# Antibody variants against an archaeal MIP18 family-like protein

The binder covers a patch of loops and an adjoining helix on its target, an archaeal protein with a MIP18 family-like domain. This surface mixes exposed backbone groups with nonpolar and charged side chains, and the target's N-terminal segment lies alongside it. All structures and outcomes here are computed predictions, and none has been tested experimentally.

Target sequence: MMKCGRIINIRFLFFSQTLWRRTVLTELEEKVRKEVGNVVDPETGLTFGQMNMITSVKETEPGVVQIEFVPSSPFCPIAFKLAMDVKNAAAKVEGVKRAIVHCRGHTMEEAINKMVNK

Starting antibody Fv: VH: QVQLVQSGAEVKKPGASVKVSCKAFGYTFTDWLIHWVRQAPGQGLEWVGWINPEFGNTNYAQKFQGRVTMTRDTSISTAYMELSRLRSDDTAVYYCARLAGSELEFDIWGQGTMVTVSS VL: DIQMTQSPSSVSASVGDRVTIACRASESIMFFLNWYQQRPGKAPQLLIYAASKLHSGVPSRFSGSGSGTDFTLTINSLQPEDFATYYCQQGFNLPYTFGGGTKLEIK

Co-folded model of the target and the binder:
Amino acid sequence: MMKCGRIINIRFLFFSQTLWRRTVLTELEEKVRKEVGNVVDPETGLTFGQMNMITSVKETEPGVVQIEFVPSSPFCPIAFKLAMDVKNAAAKVEGVKRAIVHCRGHTMEEAINKMVNK
Amino acid sequence: QVQLVQSGAEVKKPGASVKVSCKAFGYTFTDWLIHWVRQAPGQGLEWVGWINPEFGNTNYAQKFQGRVTMTRDTSISTAYMELSRLRSDDTAVYYCARLAGSELEFDIWGQGTMVTVSS
Amino acid sequence: DIQMTQSPSSVSASVGDRVTIACRASESIMFFLNWYQQRPGKAPQLLIYAASKLHSGVPSRFSGSGSGTDFTLTINSLQPEDFATYYCQQGFNLPYTFGGGTKLEIK
């Protein structure tokens, strides 16, 4: 079995968060990004923000947020759980009416997205 | 042989602290989270927290927040759990366990360390 | 916190019997359910992970099933070395939580 987050470049993760701060986000997008970015990878103990696994948060309609999530490995055996963690974290944010999670870069991404967004 | 070996039994008085060690053999210590789980006499199992040995970051059960400190020394492949302000209901066997990277199971357990807190 | 309810709390059975132990989670844990065997005076040992997968070296008479909230450990053709307490544990959300245990005694 392969581990999801075994190899991590902390310097690269830190740099990527800085770039996101220069993008104008809605208030809801900022809150959601913070919450989903604080989800902890159970294999590494690092947050998804630290691992640069949250690549997009967009409010497409008032209260409807789209979140793109990329596991650190295309073969991550717990990716179904990680996607559910993203969904649940986003749904807890006040003002979120609907959270849609898009897992990308995984061999089972279609099945994951069908499960997490049903 | 992959194994976790813990320090010996401890007897403490209320208000004291205890530090239990857990030494890893037969695998790359820094690649796997170490969790701590305790078991009071005749009772079930209770999760205490985890440490990432590579970065030293931790997560503690809310019940223990403020009283538990988990550390490690990577040069000797050893994890530690220190519990302070002990009380009689901290009497338990304390286990370290390795979290497997496949599907979040504890695949290797230390033999346990009995900590007895009595006046 | 996810509460894990295990039943029965104890069971007496004879060598050769089939034993079934139930574990219920207070909310869905998908398939992130593990089973451990703990012999008296020993540390727990992994039997089953991901609800149904046998850990290396575990005899095939052990099997696990279930998903979501309801899970079962089955021991076919009980052997004398199977005297132990069995715990289920959810690995879905922190804090990880364990069932109360099932003590298996040979009659």
């Amino acid at each position: 079995m392969m581990k999801c987050g075994r190899i991590i470049n902390i310097r690269f993760l830190f740099f990527s968060q800085t770039l996101w701060r220069r993008t104008v986000l809605t208030e809801l997008e900022e809150k959601v990004r913070k919450e989903v970015g604080n989800v902890v990878d159970p294999e590494t103990g690092l947050t998804f923000g630290q691992m640069n696994m949250i690549t997009s948060v967009k409010e497409t309609e008032p209260g409807v947020v789209q979140i793109e999530f990329v596991p650190s490995s295309p073969f991550c055996p717990i990716a179904f759980k990680l996607a559910m963690d993203v969904k649940n974290a986003a749904a807890k944010v006040e003002g979120v009416k609907r959270a849609i999670v898009h897992c990308r870069g995984h061999t089972m991404e279609e099945a994951i997205n069908k499960m997490v967004n049903k | 042989q992959v194994q976790l070996v813990q320090s010996g039994a401890e007897v403490k008085k209320p208000g004291a602290s205890v530090k239990v060690s857990c030494k890893a053999f037969g695998y790359t210590f820094t690649d796997w989270l170490i969790h701590w789980v305790r078991q009071a006499p005749g009772q079930g199992l209770e999760w205490v927290g985890w440490i990432n040995p590579e970065f030293g970051n931790t997560n503690y059960a809310q019940k223990f927040q403020g009283r538990v400190t988990m550390t490690r020394d990577t040069s000797i492949s050893t994890a530690y759990m220190e519990l302070s302000r002990l009380r009689s209901d901290d009497t338990a066997v304390y286990y370290c366990a390795r979290l497997a990277g496949s599907e979040l199971e504890f695949d290797i357990w230390g033999q346990g360390t009995m900590v007895t807190v009595s006046s | 916190d996810i509460q894990m309810t295990q039943s029965p709390s104890s069971v007496s059975a004879s060598v050769g019997d089939r034993v079934t132990i139930a574990c219920r989670a207070s909310e869905s844990i998908m398939f992130f359910l593990n089973w451990y065997q703990q012999r008296p005076g020993k540390a727990p040992q992994l039997l089953i992970y991901a609800a149904s997968k046998l850990h290396s070296g575990v005899p095939s008479r052990f099997s696990g099933s279930g998903s979501g909230t309801d899970f079962t450990l089955t021991i076919n053709s009980l052997q004398p070395e199977d005297f132990a307490t069995y715990y289920c544990q959810q690995g879905f959300n922190l804090p990880y939580t364990f069932g109360g245990g099932t003590k298996l005694e040979i009659k």

Numbering runs sequentially along each chain and follows no antibody convention. Binder residues are marked heavy-chain or light-chain, and unmarked residues belong to the target. Each variant is made from, and compared with, the working design, meaning the best one so far.

## CDR-L3 and the heavy-chain loops

Light-chain F92Y adds a hydroxyl to a CDR-L3 ring. The original phenylalanine rests against target K81 and hydrogen-bonds to it through its own backbone. Where this mutation is made, the binder's predicted affinity climbs, and the variant becomes the working design. Tyrosine keeps both interactions, and neighboring light-chain N93 gains a hydrogen bond to K81, while heavy-chain F55 loses touch with I10. The benefit may come from a small adjustment of the loop around the lysine.

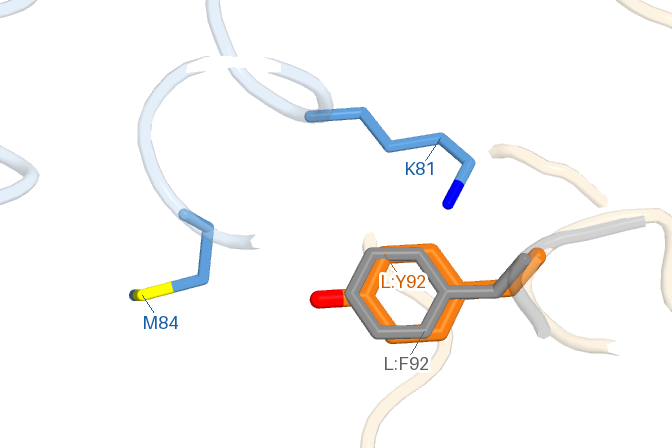
Light-chain F92Y beside target K81 and M84, with the old side chain in gray, the new one in orange and target residues in blue. Here and below, any dashes link polar atoms that lie close in one sampled model; the text goes by what most predictions agree on, which may be fewer bonds.

Heavy-chain N57Q + heavy-chain L104M + light-chain M30I alters three loops. The CDR-H2 asparagine hydrogen-bonds to the backbone of G45, the CDR-H3 leucine sits against P42, E43, I78 and K81, and the CDR-L1 methionine contacts M84. Predicted affinity is far lower than the working design's, and the variant is dropped. Glutamine loses the backbone bond, the new methionine retains only P42, and isoleucine meets F80 instead of M84. Contacts gained by heavy-chain W50 and heavy-chain S102 do not compensate. Side-chain length and shape seem to matter even when chemistry is conserved, though no single mutation can be blamed.

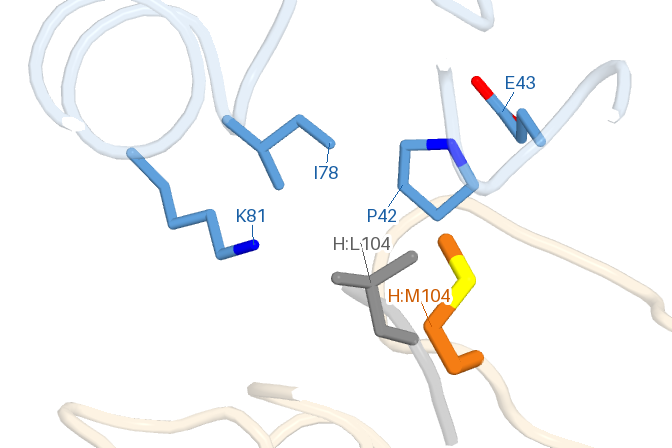
Heavy-chain L104M with target P42, E43, I78 and K81.

Heavy-chain F55M + light-chain Y92H replaces the CDR-H2 ring touching L46 and the tyrosine lying against K81. In simulations of the complex, this variant is predicted to bind less favorably than the working design, and it is set aside. Methionine keeps L46 and reaches I10. Histidine preserves the backbone bond to K81 but loses the packing, and the hydrogen bond from light-chain N93 also disappears. A looser hold on K81 is a plausible cause, although the heavy-chain change may contribute.

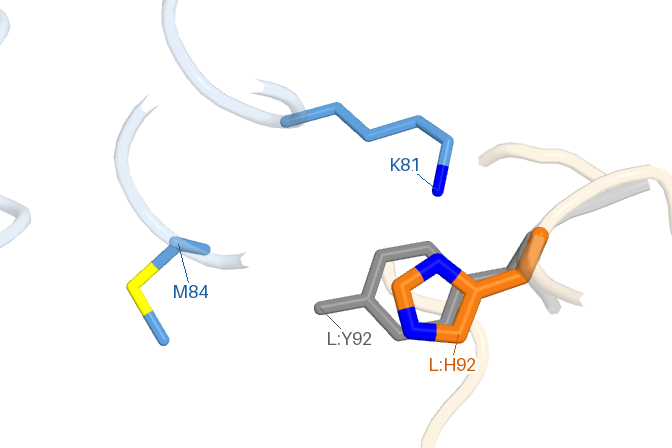
Light-chain Y92H with target K81 and M84.

Heavy-chain N52L + heavy-chain A100V changes a CDR-H2 asparagine bonded to the backbone of T44 and a CDR-H3 alanine that only grazes E43. Where both are made, predicted affinity falls steeply, and neither is kept. The binder cannot be placed reliably, so its new contacts are unknown. Leucine cannot supply the asparagine's hydrogen bond, and valine may crowd its surroundings.

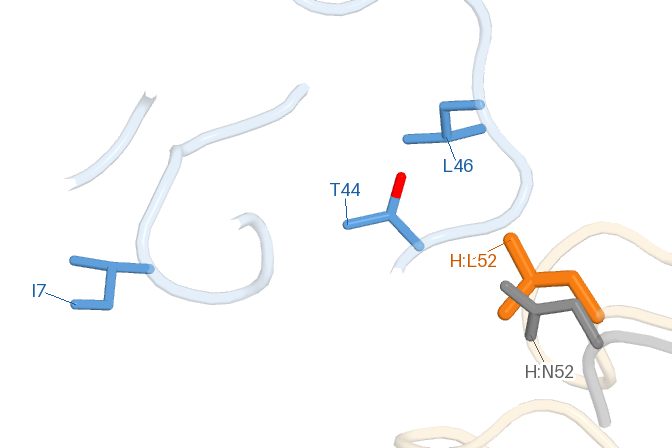
Heavy-chain N52L with target I7, T44 and L46.

Light-chain N93H replaces the CDR-L3 amide that hydrogen-bonds to K81. Computed affinity is lower than the working design's, so asparagine stays. Histidine only brushes K81 and D85, and the bond is gone. The bulkier ring probably cannot put an acceptor where the amide oxygen meets the lysine.

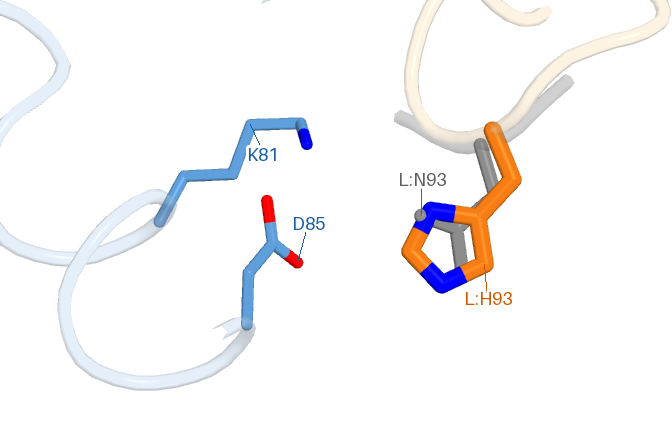
Light-chain N93H with target K81 and D85.

## CDR-H1, CDR-H3 and CDR-L1

Heavy-chain D31E lengthens an acidic CDR-H1 residue whose backbone hydrogen-bonds to K3. In the modelled complex, the variant binds about as favorably as the working design, which remains unchanged. Glutamate makes the same bond, as expected for an interaction that does not use the side chain.

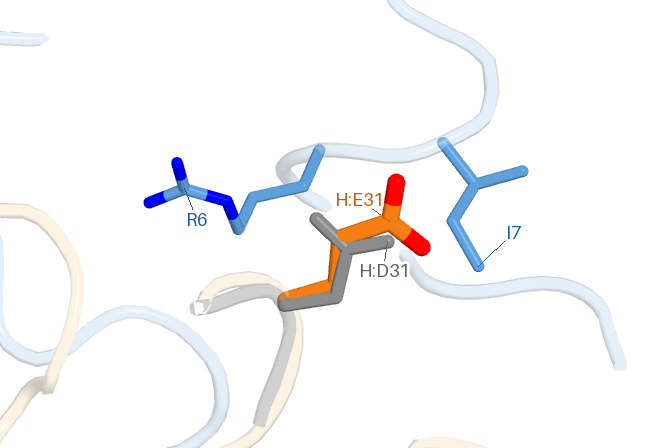
Heavy-chain D31E with target R6 and I7.

Heavy-chain G101R + heavy-chain S102N + light-chain F32L enlarges two CDR-H3 residues and shrinks one in CDR-L1. The glycine lies loosely near K3 and E43, the serine skims E43, P77 and I78, and the phenylalanine presses on I78 and K81. With these mutations, predicted affinity rises, and all three enter the working design.

Arginine now lies against R6, while asparagine hydrogen-bonds to K3 and, through its backbone, to E43. Leucine keeps only K81. Meanwhile, CDR-H1 gives up its contacts with K3, and heavy-chain L104 leaves K81. The new polar bonds may outweigh these losses, but the contribution of each mutation is unresolved.

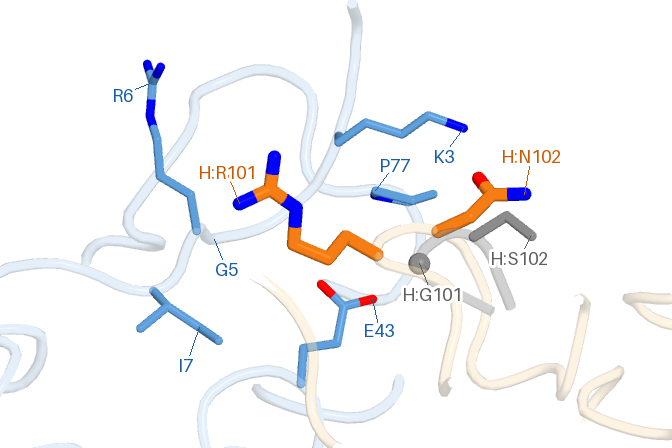
Heavy-chain S102N + heavy-chain G101R with target K3, G5, R6, I7, E43 and P77.

Heavy-chain R101V + heavy-chain L104G + light-chain L32F replaces the arginine against R6, the leucine covering P42, E43 and I78, and the leucine beside K81. Predicted affinity is much lower than the working design's, and the variant is discarded. No dependable binding geometry emerges. Removing the side chain that spans the target's loops is a reasonable suspect, but this combination does not isolate it.

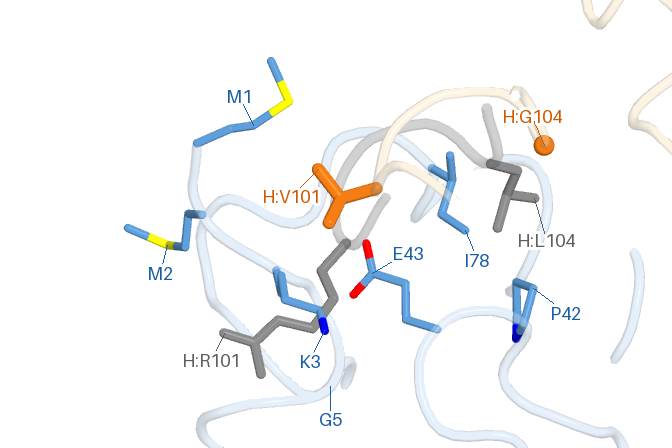
Heavy-chain R101V + heavy-chain L104G with target residues including K3, P42, E43 and I78.

Heavy-chain W32V + heavy-chain L33N + heavy-chain R101W changes a CDR-H1 tryptophan with no persistent target contact, the adjacent leucine resting on E43 and T44, and the arginine at R6. As modelled, this variant binds far less favorably than the working design and is not carried forward. Its placement is too uncertain to assign contacts. Lost leucine packing could be responsible, as could reshaping of the loops by removing one large ring and adding another.

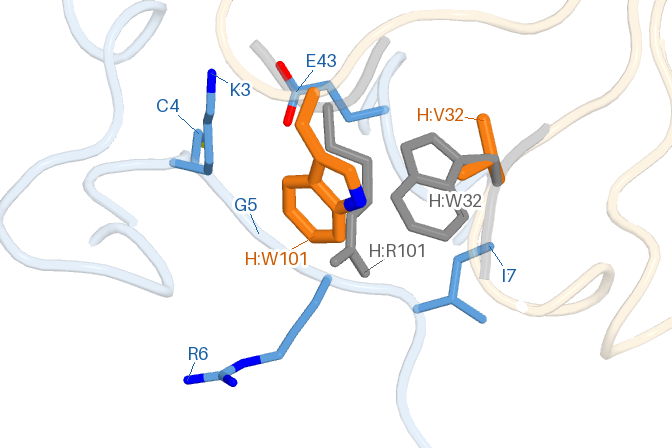
Heavy-chain R101W + heavy-chain W32V, superimposed on the earlier design's pose, with target K3, C4, G5, R6, I7 and E43.

Heavy-chain L33Q, on its own, puts an amide in place of the leucine against E43 and T44. Where it is made, predicted affinity drops sharply, so leucine stays. Glutamine still touches E43 and hydrogen-bonds to the backbones of P42 and E43, but the T44 contact goes, as does the bond from heavy-chain N102 to E43. Burying an amide costs it its interactions with water, and the new bonds probably fail to repay that cost and the lost contacts.

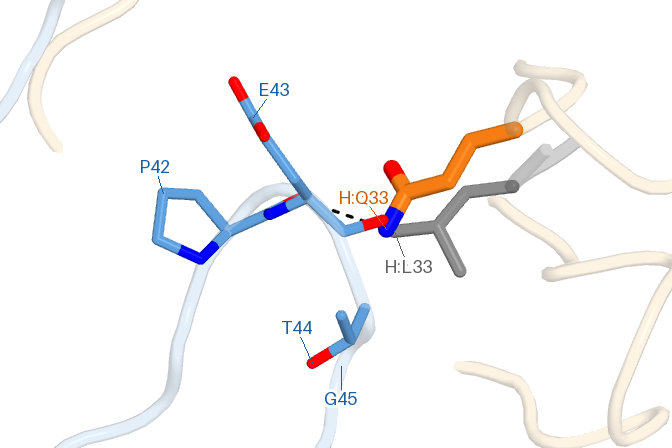
Heavy-chain L33Q with target P42, E43, T44 and G45.

Light-chain M30L changes a methionine that, in the current working design, reaches F80, K81, M84 and M115. Computed affinity is similar, and methionine is retained. Leucine touches only F80 and K81. The more distant contacts appear to add little, provided a nonpolar side chain covers this part of the helix.

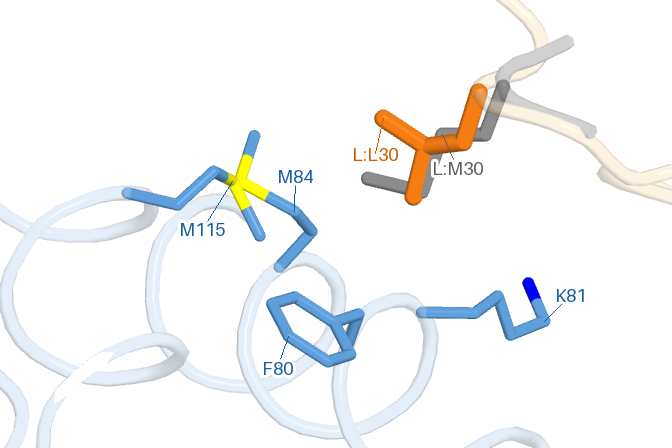
Light-chain M30L with target F80, K81, M84 and M115.

## CDR-H3 and the surface around target I78

Heavy-chain R101G + heavy-chain E103S removes the arginine against R6 and shortens a glutamate lying on P77 and I78. In simulations of the complex, this variant is predicted to bind more favorably, and it becomes the working design. Glycine and serine make only glancing contact with the target. Heavy-chain N102 also loses its bonds to K3 and E43, and heavy-chain L104 no longer meets E43.

The contacts do not explain the gain. One possibility is relief from holding a positive charge beside R6 and a negative one against nonpolar residues. The result also suggests that the arginine and the hydrogen bonds gained alongside it are dispensable.

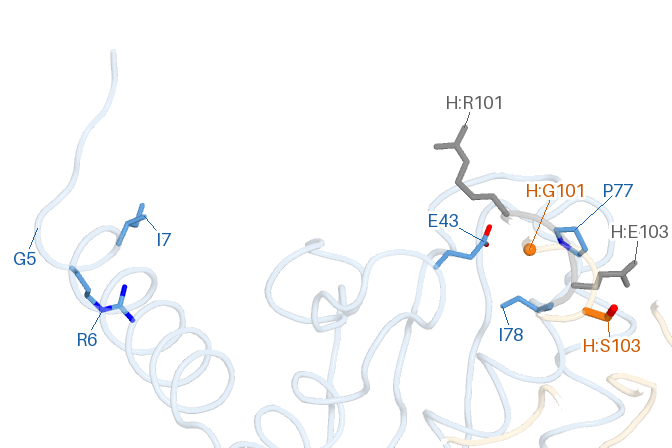
Heavy-chain R101G + heavy-chain E103S with target G5, R6, I7, E43, P77 and I78.

Heavy-chain L104G, now alone, removes the side chain bridging P42 and I78. With this mutation, predicted affinity plunges, and the variant is dropped. Glycine makes no lasting contact, and the binder shifts. Heavy-chain L99 meets E43, heavy-chain N102 and light-chain F31 meet I78, and light-chain M30 leaves M84. The leucine appears to seat the binder in a way these scattered replacements cannot.

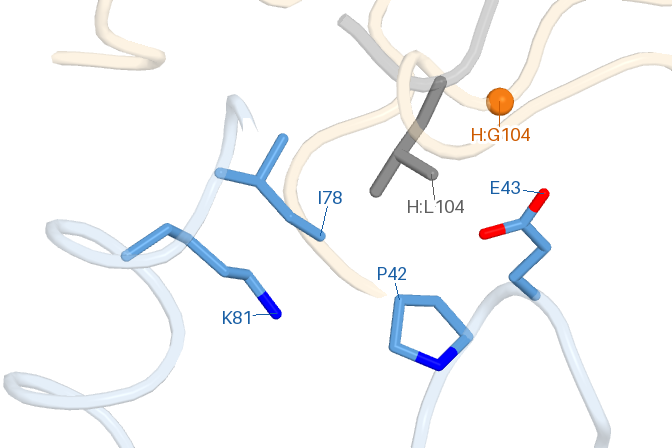
Heavy-chain L104G with target P42, E43, I78 and K81.

Heavy-chain N102I puts a branched hydrocarbon where asparagine lightly touches P77 and I78. Predicted affinity is lower than the working design's, so asparagine remains. Isoleucine makes firmer contact with P77, which leaves the decline unexplained by contacts. Branching close to the backbone may suit this loop's conformation poorly.

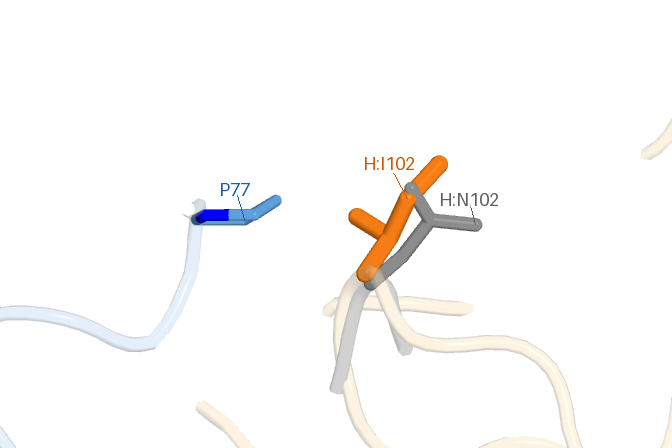
Heavy-chain N102I with target P77.

Heavy-chain L104Q exchanges the leucine on P42 and I78 for a polar residue of similar size. In the modelled complex, the variant binds much less favorably than the working design and is rejected. Glutamine keeps P42 but loses I78. The binder moves, forming a salt bridge from heavy-chain D31 to R6 and separating light-chain M30 from M84. Bulk alone seems insufficient between these nonpolar target residues.

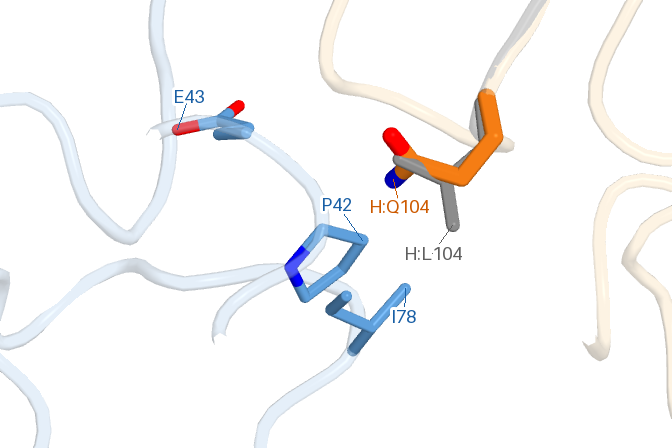
Heavy-chain L104Q with target P42, E43 and I78, the old binder superimposed on the new pose.

Heavy-chain N102Y + heavy-chain L104R enlarges both the asparagine near P77 and I78 and the leucine between P42 and I78. Where these are made, computed affinity falls heavily, and neither is kept. Tyrosine contacts M1, P77 and I78, while arginine touches P42 and brings its positive charge close to K81. The binder shifts, with CDR-H1 gaining contact with R6 and CDR-L1 losing contacts on the helix. Charge repulsion and loss of the leucine bridge are likely contributors, though the tyrosine's effect cannot be separated.

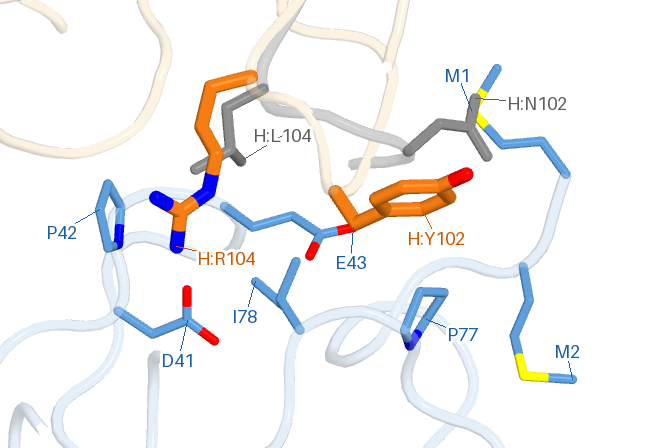
Heavy-chain L104R + heavy-chain N102Y with target residues including M1, P42, P77 and I78, the old binder superimposed on the new pose.

Heavy-chain N102S + light-chain L32F + light-chain N93D changes the asparagine skimming P77 and I78, the leucine against K81, and the asparagine bonded to K81. Predicted affinity is far lower, and the working design stands. Serine forms a backbone-to-backbone bond with M2, and phenylalanine contacts I78 and K81. Aspartate makes a salt bridge with K81 but sits near the negative D85, and light-chain M30 loses K81. The serine and phenylalanine both occur in earlier working designs, so repulsion from D85 is a tempting explanation, but undoing those two mutations could also be costly.

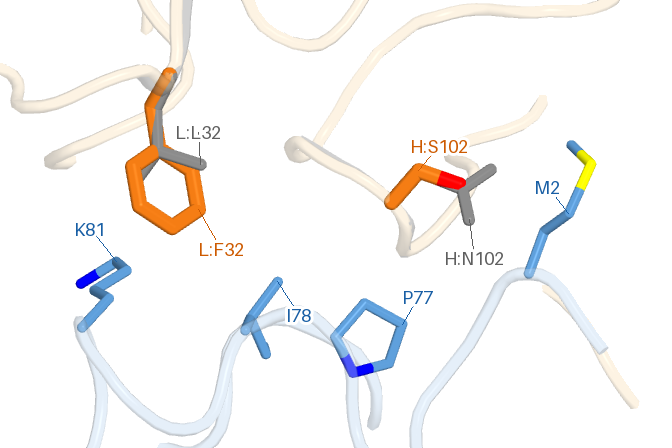
Light-chain L32F + heavy-chain N102S with target M2, P77, I78 and K81, the old binder superimposed on the new pose.

## The whole interface

The best design overall carries heavy-chain S102N + heavy-chain E103S + light-chain F32L + light-chain F92Y, with heavy-chain position 101 back at glycine. It is predicted to bind far better than the start, and its interface is modelled with confidence.

Final design: VH: QVQLVQSGAEVKKPGASVKVSCKAFGYTFTDWLIHWVRQAPGQGLEWVGWINPEFGNTNYAQKFQGRVTMTRDTSISTAYMELSRLRSDDTAVYYCARLAGNSLEFDIWGQGTMVTVSS VL: DIQMTQSPSSVSASVGDRVTIACRASESIMFLLNWYQQRPGKAPQLLIYAASKLHSGVPSRFSGSGSGTDFTLTINSLQPEDFATYYCQQGYNLPYTFGGGTKLEIK

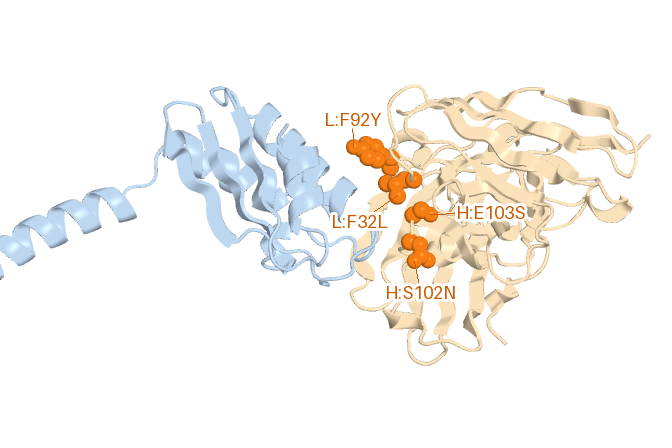
The final complex, with the target in pale blue, the binder in pale orange and side chains that differ from the start as orange spheres.

On the target's loops, the predictions favor well-fitted nonpolar side chains: heavy-chain L104 across P42 and I78, and heavy-chain L33 against E43 and T44. Single mutations at either position are very costly. Beside them, heavy-chain N52 and heavy-chain N57 offer short amides to the backbones of T44 and G45, while heavy-chain W50 and heavy-chain F55 cover G45 and L46. Support for these CDR-H2 choices is weaker, because the tryptophan is never varied and the others change only in combinations.

On the helix, the predictions favor surrounding K81 with light-chain L32, the ring of light-chain Y92 and the neutral amide of light-chain N93. Methionine or leucine serves at light-chain position 30. At heavy-chain positions 101 to 103, the best combination is small and uncharged: glycine, asparagine and serine.

The predictions argue against an empty or polar site at heavy-chain position 104, an amide at heavy-chain position 33 and, more tentatively, like charges near K81 or D85. Extra hydrogen bonds or peripheral contacts do not rescue variants that give up either central leucine.